Antibody Fv design against a tetratricopeptide repeat protein

Target, a tetratricopeptide repeat protein from Streptomycetaceae (possibly one domain of it): MLQPLLDDHGDDLNVRRLAARAYFTSAQLGRARQALEQLVTDLPDDSYLRLMLGRTLQRLSLHEQAAPHLKVAAAMTPEFA

Starting Fv, with heavy (HC) and light (LC) chains each numbered sequentially: VH: EVQLVQSGAEVKKPGASVKVSCKASGYTFTSYYIHWVRQAPGQGLEWMGRINPKDGGTNYAQKFQGRVTMTRDTSISTAYMELSRLRSDDTAVYYCARLRFDYWGQGTLVTVSS VL: QSVLTQPPSVSEAPRQRVTISCSGSSSNIGAMLVHWYQQLPGKAPKLLIYYNNKRAAGVSDRFSGSKSGTSASLAISGLQSEDEADYYCAAYDVSLNLWVFGGGTKLTVL

All structures and outcomes here were predicted by computer, and none was tested in the laboratory.

Trial 1. The swap of L to A at position 33 of the LC, in CDR-L1, scored level with the incumbent, the starting design. Leucine had rested against the target's helical Q38 and T41, whereas alanine only grazed T41. Elsewhere, LC Y92 gained contact with target D45. The full leucine side chain appeared dispensable, but the swap was not kept.

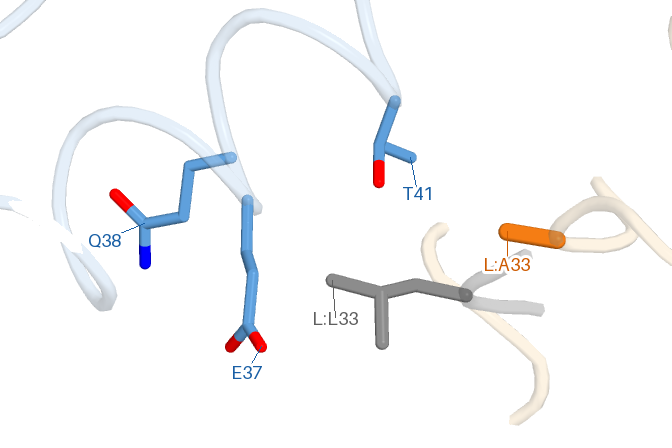
LC L to A at position 33 near target E37, Q38 and T41, with the old side chain gray, the new one orange and target residues blue. In every panel, a dashed line is a polar contact in that particular model; the text goes by what most predictions agree on, which may be fewer bonds.

Trial 2. Changing W to L at LC position 99, in CDR-L3, made no appreciable predicted difference. The broad indole had covered target T41 and P44, and leucine held no lasting contact. LC L33 gained contact with target E37 and a backbone hydrogen bond to T41, which may have offset this and small losses on the HC. Tryptophan stayed.

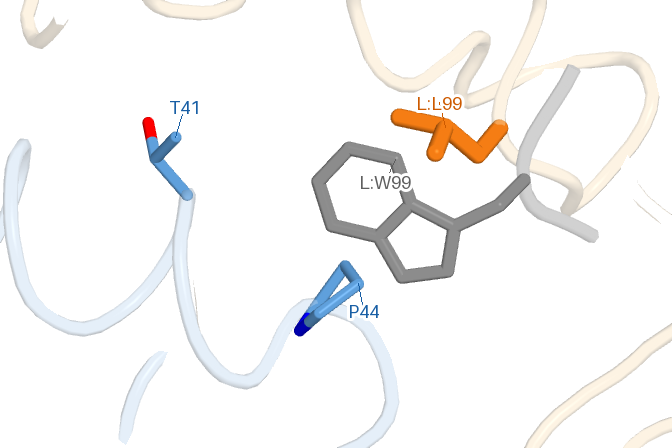
LC W to L at position 99, with target T41 and P44.

Trial 3. With L to M at LC position 33, the design scored alongside the incumbent. Methionine, flexible and nonpolar, kept the contact with target T41 and gave up Q38. As with alanine, that loss seemed to cost little, and leucine remained.

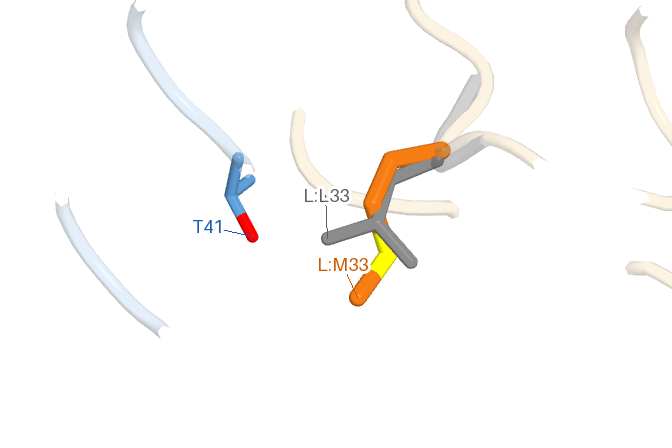
LC L to M at position 33 beside target T41, with the old binder laid onto the new pose.

Trial 4. The swap of Y to F at HC position 32, in CDR-H1, was expected neither to help nor to hurt. Tyrosine had lain against the target's loop residues D11 and D12 and hydrogen bonded to their backbone. Phenylalanine, lacking the hydroxyl, only leaned on D11. Those bonds probably contributed little, perhaps because water can satisfy the same groups. Tyrosine was retained.

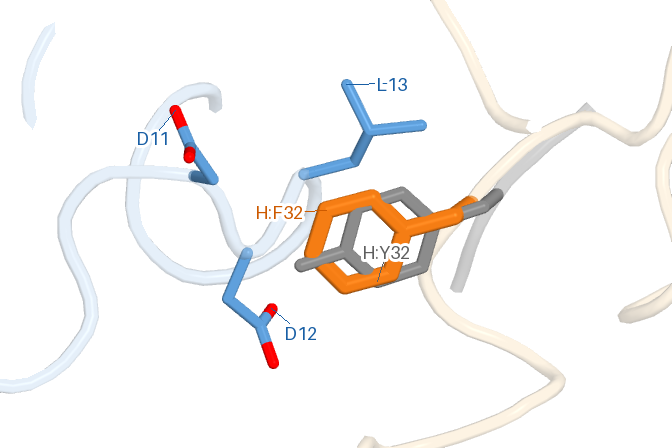
HC Y to F at position 32, with target D11, D12 and L13.

Trial 5. Replacing Y with K at LC position 92, in CDR-L3, brought a large predicted loss. Tyrosine had sat against target P44, a common pairing of an aromatic ring with proline. With lysine, the complex could not be placed reliably, so no new contacts could be read. The ring may have supported the interface or the shape of its own loop, and it stayed.

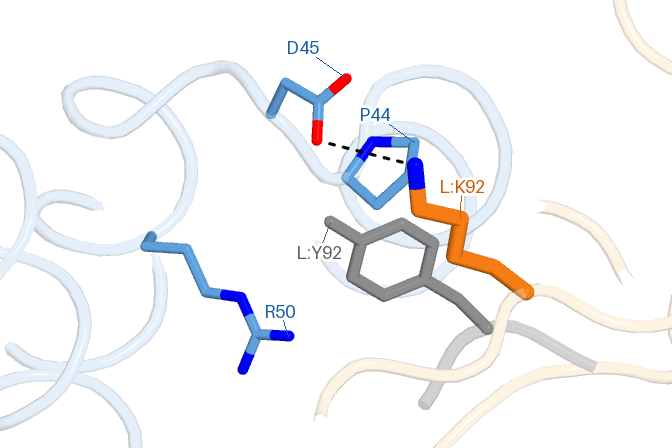
LC Y to K at position 92, with target P44, D45 and R50.

Trial 6. For K to Q at HC position 54, in CDR-H2, the prediction was essentially unchanged. Lysine had only brushed target N14, and glutamine found no regular partner. The charge seemed unimportant at this edge of the interface, and the incumbent stood.

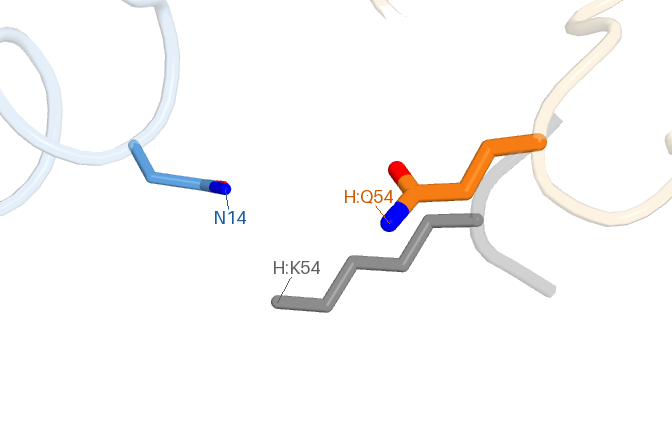
HC K to Q at position 54, with target N14.

Trial 7. The swap of L to I at HC position 99, in CDR-H3, scored above the incumbent. Both isomers lay against target L13 and D42. LC L33 gained contact with target E37 and a backbone hydrogen bond to T41, while HC Y32 lost its bond to the D12 backbone. These shifts had also occurred in trial 2 without benefit, so the contacts did not explain the gain. Isoleucine branches closer to the backbone and may have fitted or steadied the loop better. This design became the incumbent.

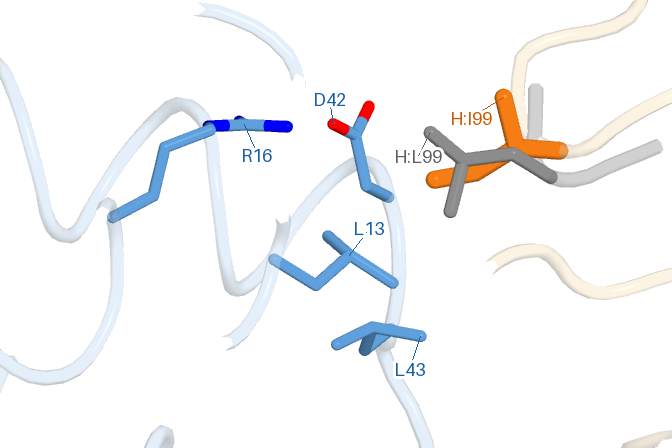
HC L to I at position 99, with target L13, R16, D42 and L43.

Trial 8. A large predicted loss followed Y to I at LC position 51, in CDR-L2. Tyrosine had hydrogen bonded to target R16 and D42 and lain against Q38 and D42, all helical residues. Isoleucine, with no polar side-chain group, met only T41. LC M32 and L33 also lost contacts with target V40, E37 and Q38, and new HC hydrogen bonds to D12, L13 and R17 did not compensate. Tyrosine, apparently an anchor for the LC, was kept.

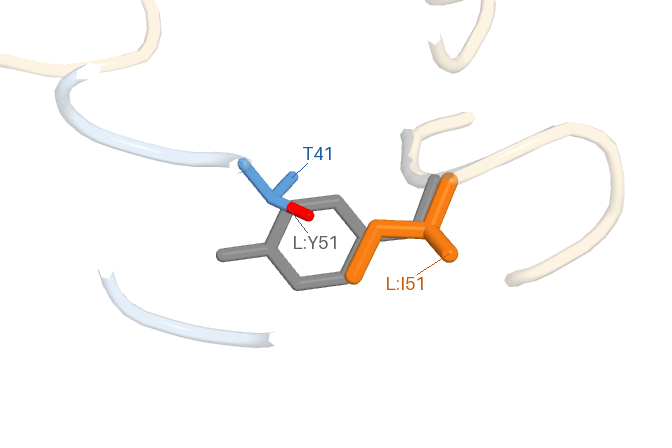
LC Y to I at position 51 beside target T41, with the old binder laid onto the new pose.

Trial 9. The swap of Y to L at LC position 51 scored far below the incumbent. Leucine likewise traded the bonds to target R16 and D42 for contact with T41. The same CDR-L1 contacts vanished, while HC S31 and Y32 formed bonds to target D12 and D11. Since both isomers were rejected, the likely problem was the missing phenol group more than the branching.

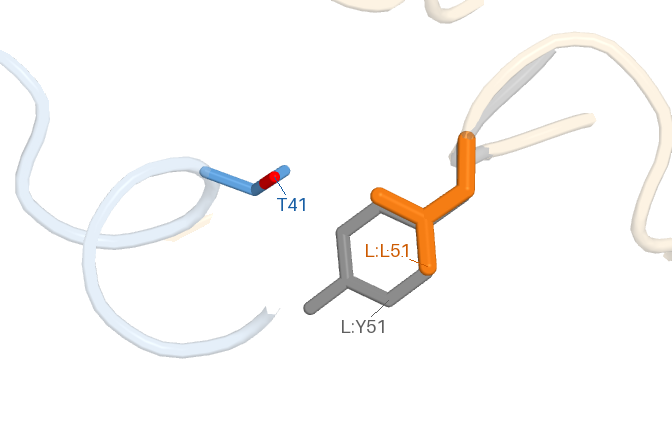
LC Y to L at position 51 beside target T41, with the old binder laid onto the new pose.

Trial 10. Exchanging R for K at HC position 100, in CDR-H3, gave neither a predicted gain nor a loss. Arginine had formed a salt bridge with target D42 while sitting near the similarly charged R16. Lysine lost the bridge and remained near R16. The bridge thus appeared to add little net benefit, although arginine was left in place.

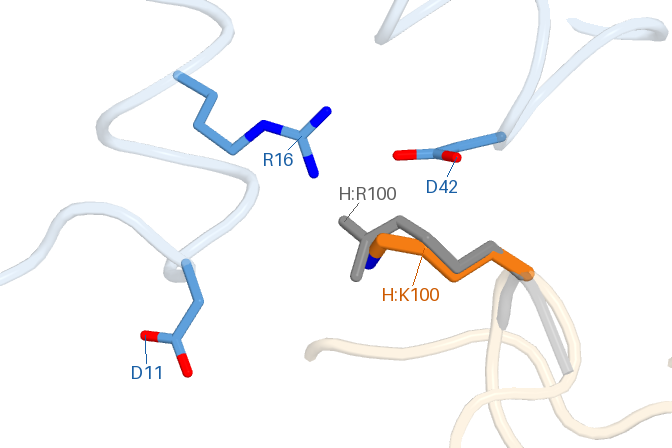
HC R to K at position 100, with target D11, R16 and D42.

Trial 11. The swap of H to T at LC position 35, in CDR-L1, scored on a par with the incumbent. Histidine had just reached target T41, and the shorter threonine made no persistent contact. HC Y32 also lost its bond to the target's D11 backbone, consistent with the tolerance seen in trial 4. The swap was not adopted.

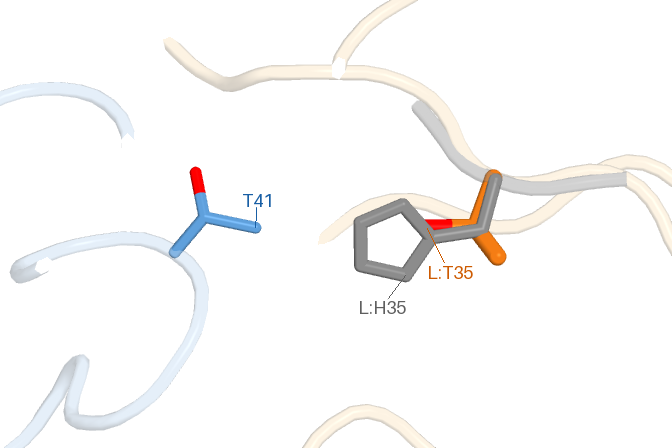
LC H to T at position 35, with target T41.

Trial 12. Changing L to F at LC position 33 was expected to hurt badly. Leucine had by now nestled against target E37, Q38 and T41, with its backbone bonded to T41. Phenylalanine kept only the packing against T41. LC M32 left target V40, and LC Y51 lost R16 and Q38, while HC S31 gained bonds to D12 and L13. Because alanine and methionine had been tolerated, albeit in the starting design, the rigid ring had probably crowded the site and disturbed its neighbours. Leucine stayed.

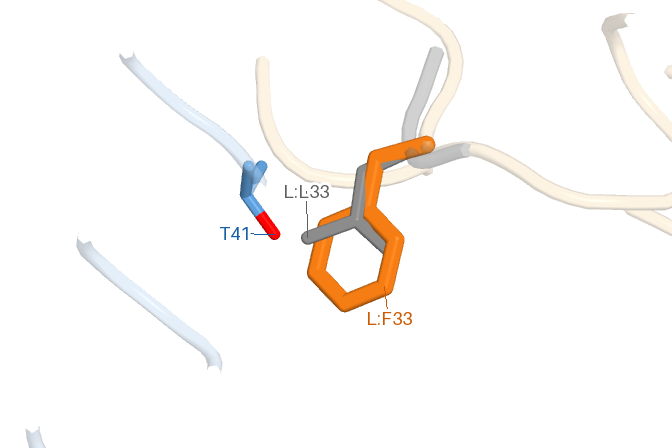
LC L to F at position 33 beside target T41, with the old binder laid onto the new pose.

Trial 13. With Y to K at LC position 51, the design scored below the incumbent. In place of tyrosine's bonds to target R16 and D42, lysine made a hydrogen bond to Q38 and a salt bridge with D42. CDR-L1 again lost target V40, E37 and Q38 as CDR-H1 picked up contacts. Keeping a polar link to D42 may explain why the drop was milder than with isoleucine or leucine, but tyrosine remained the choice.

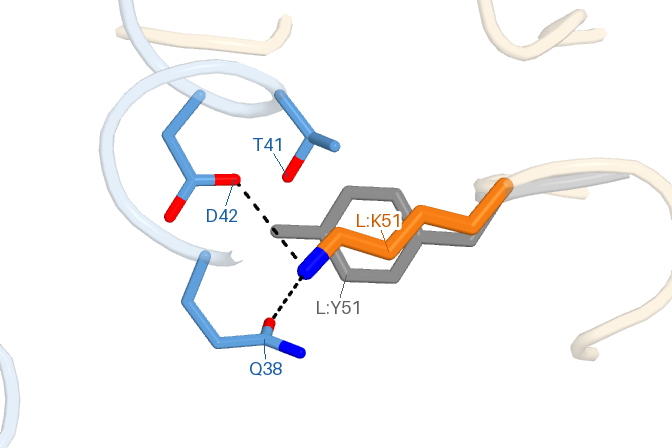
LC Y to K at position 51 near target Q38, T41 and D42, with the old binder laid onto the new pose.

Trial 14. The swap of S to T at HC position 31, in CDR-H1, gave a predicted gain. Serine and threonine both only skimmed target L13, but the adjacent HC Y32 now settled against that leucine. The added methyl group may therefore have acted indirectly, by positioning the loop. Threonine joined HC I99 in the new incumbent.

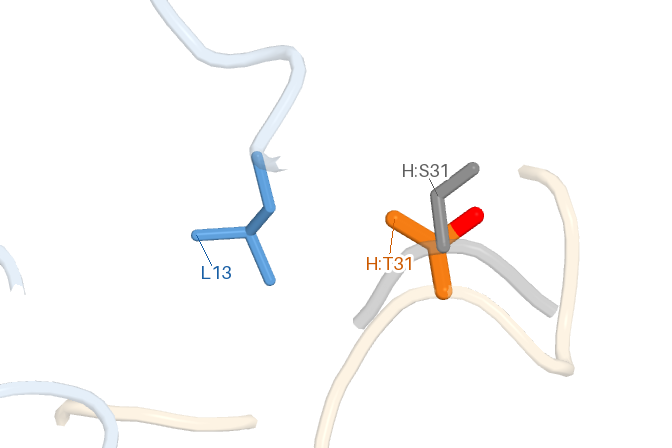
HC S to T at position 31, with target L13.

Trial 15. Replacing L with R at LC position 33 scored far below the incumbent, and the binder adopted a different pose. Where leucine had met the target helix at E37, Q38 and T41, arginine lay along loop residues L43, P44 and D45, forming a salt bridge and a backbone hydrogen bond with D45. The long, charged side chain probably did not suit the original site, and its new bonds did not make up for the move. The swap was discarded.

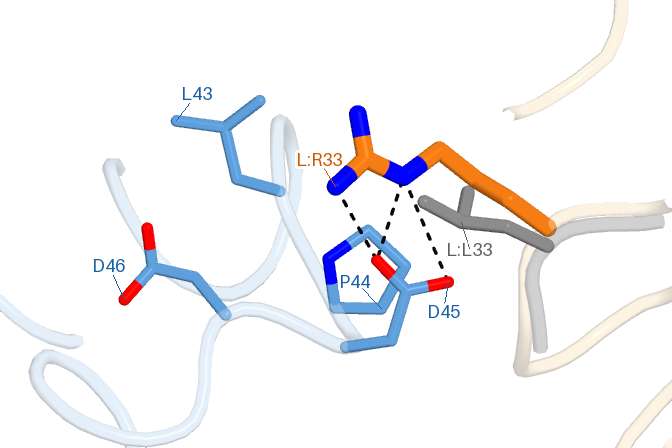
LC L to R at position 33 near target L43, P44, D45 and D46, with the old binder laid onto the new pose.

Trial 16. Changing V to T at LC position 94, in CDR-L3, was expected to help. Valine had touched the target's helical R50 and P68. Threonine kept only R50, while LC M32 gained contact with target P44. Threonine resembles valine in shape but carries a hydroxyl, which may sit more comfortably beside a charged arginine, although no hydrogen bond was evident. The swap was kept.

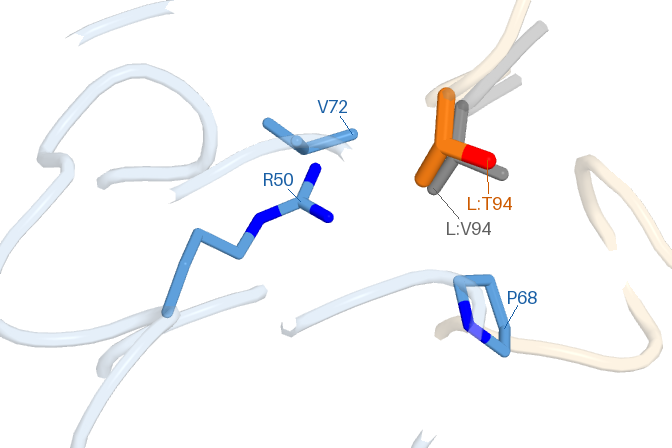
LC V to T at position 94, with target R50, P68 and V72.

The best design combined HC T31, HC I99 and LC T94. It scored far above the start and had a confidently predicted interface.

Final sequence: VH: EVQLVQSGAEVKKPGASVKVSCKASGYTFTTYYIHWVRQAPGQGLEWMGRINPKDGGTNYAQKFQGRVTMTRDTSISTAYMELSRLRSDDTAVYYCARIRFDYWGQGTLVTVSS VL: QSVLTQPPSVSEAPRQRVTISCSGSSSNIGAMLVHWYQQLPGKAPKLLIYYNNKRAAGVSDRFSGSKSGTSASLAISGLQSEDEADYYCAAYDTSLNLWVFGGGTKLTVL

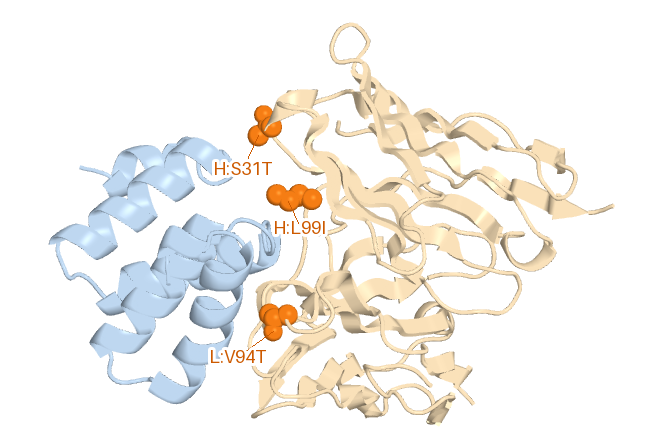
The final complex, with the target pale blue, the binder pale orange and side chains that differ from the start as orange spheres.

Overall, the predictions favored a binder that held the target from E37 to D45, with further support at L13 and R16. They favored tyrosine at LC 51, bonded to target R16 and D42, and tyrosine over lysine at LC 92, against P44. LC 33, facing the helix at T41, suited a small or medium aliphatic side chain. The gains came from conservative swaps to beta-branched residues: isoleucine at HC 99 against target L13 and D42, threonine at HC 31 near L13, and threonine at LC 94 beside R50. HC Y33, R50 and N59 made polar bonds to target D45 in the final model, but their importance was untested.

The swaps tried at HC 32, 54 and 100 and at LC 35 and 99 mattered little. The predictions argued against aliphatic residues or lysine at LC 51, lysine at LC 92, and phenylalanine or arginine at LC 33. Above all, they favored keeping the LC seated on the target helix, since new hydrogen bonds or salt bridges never made up for unseating it.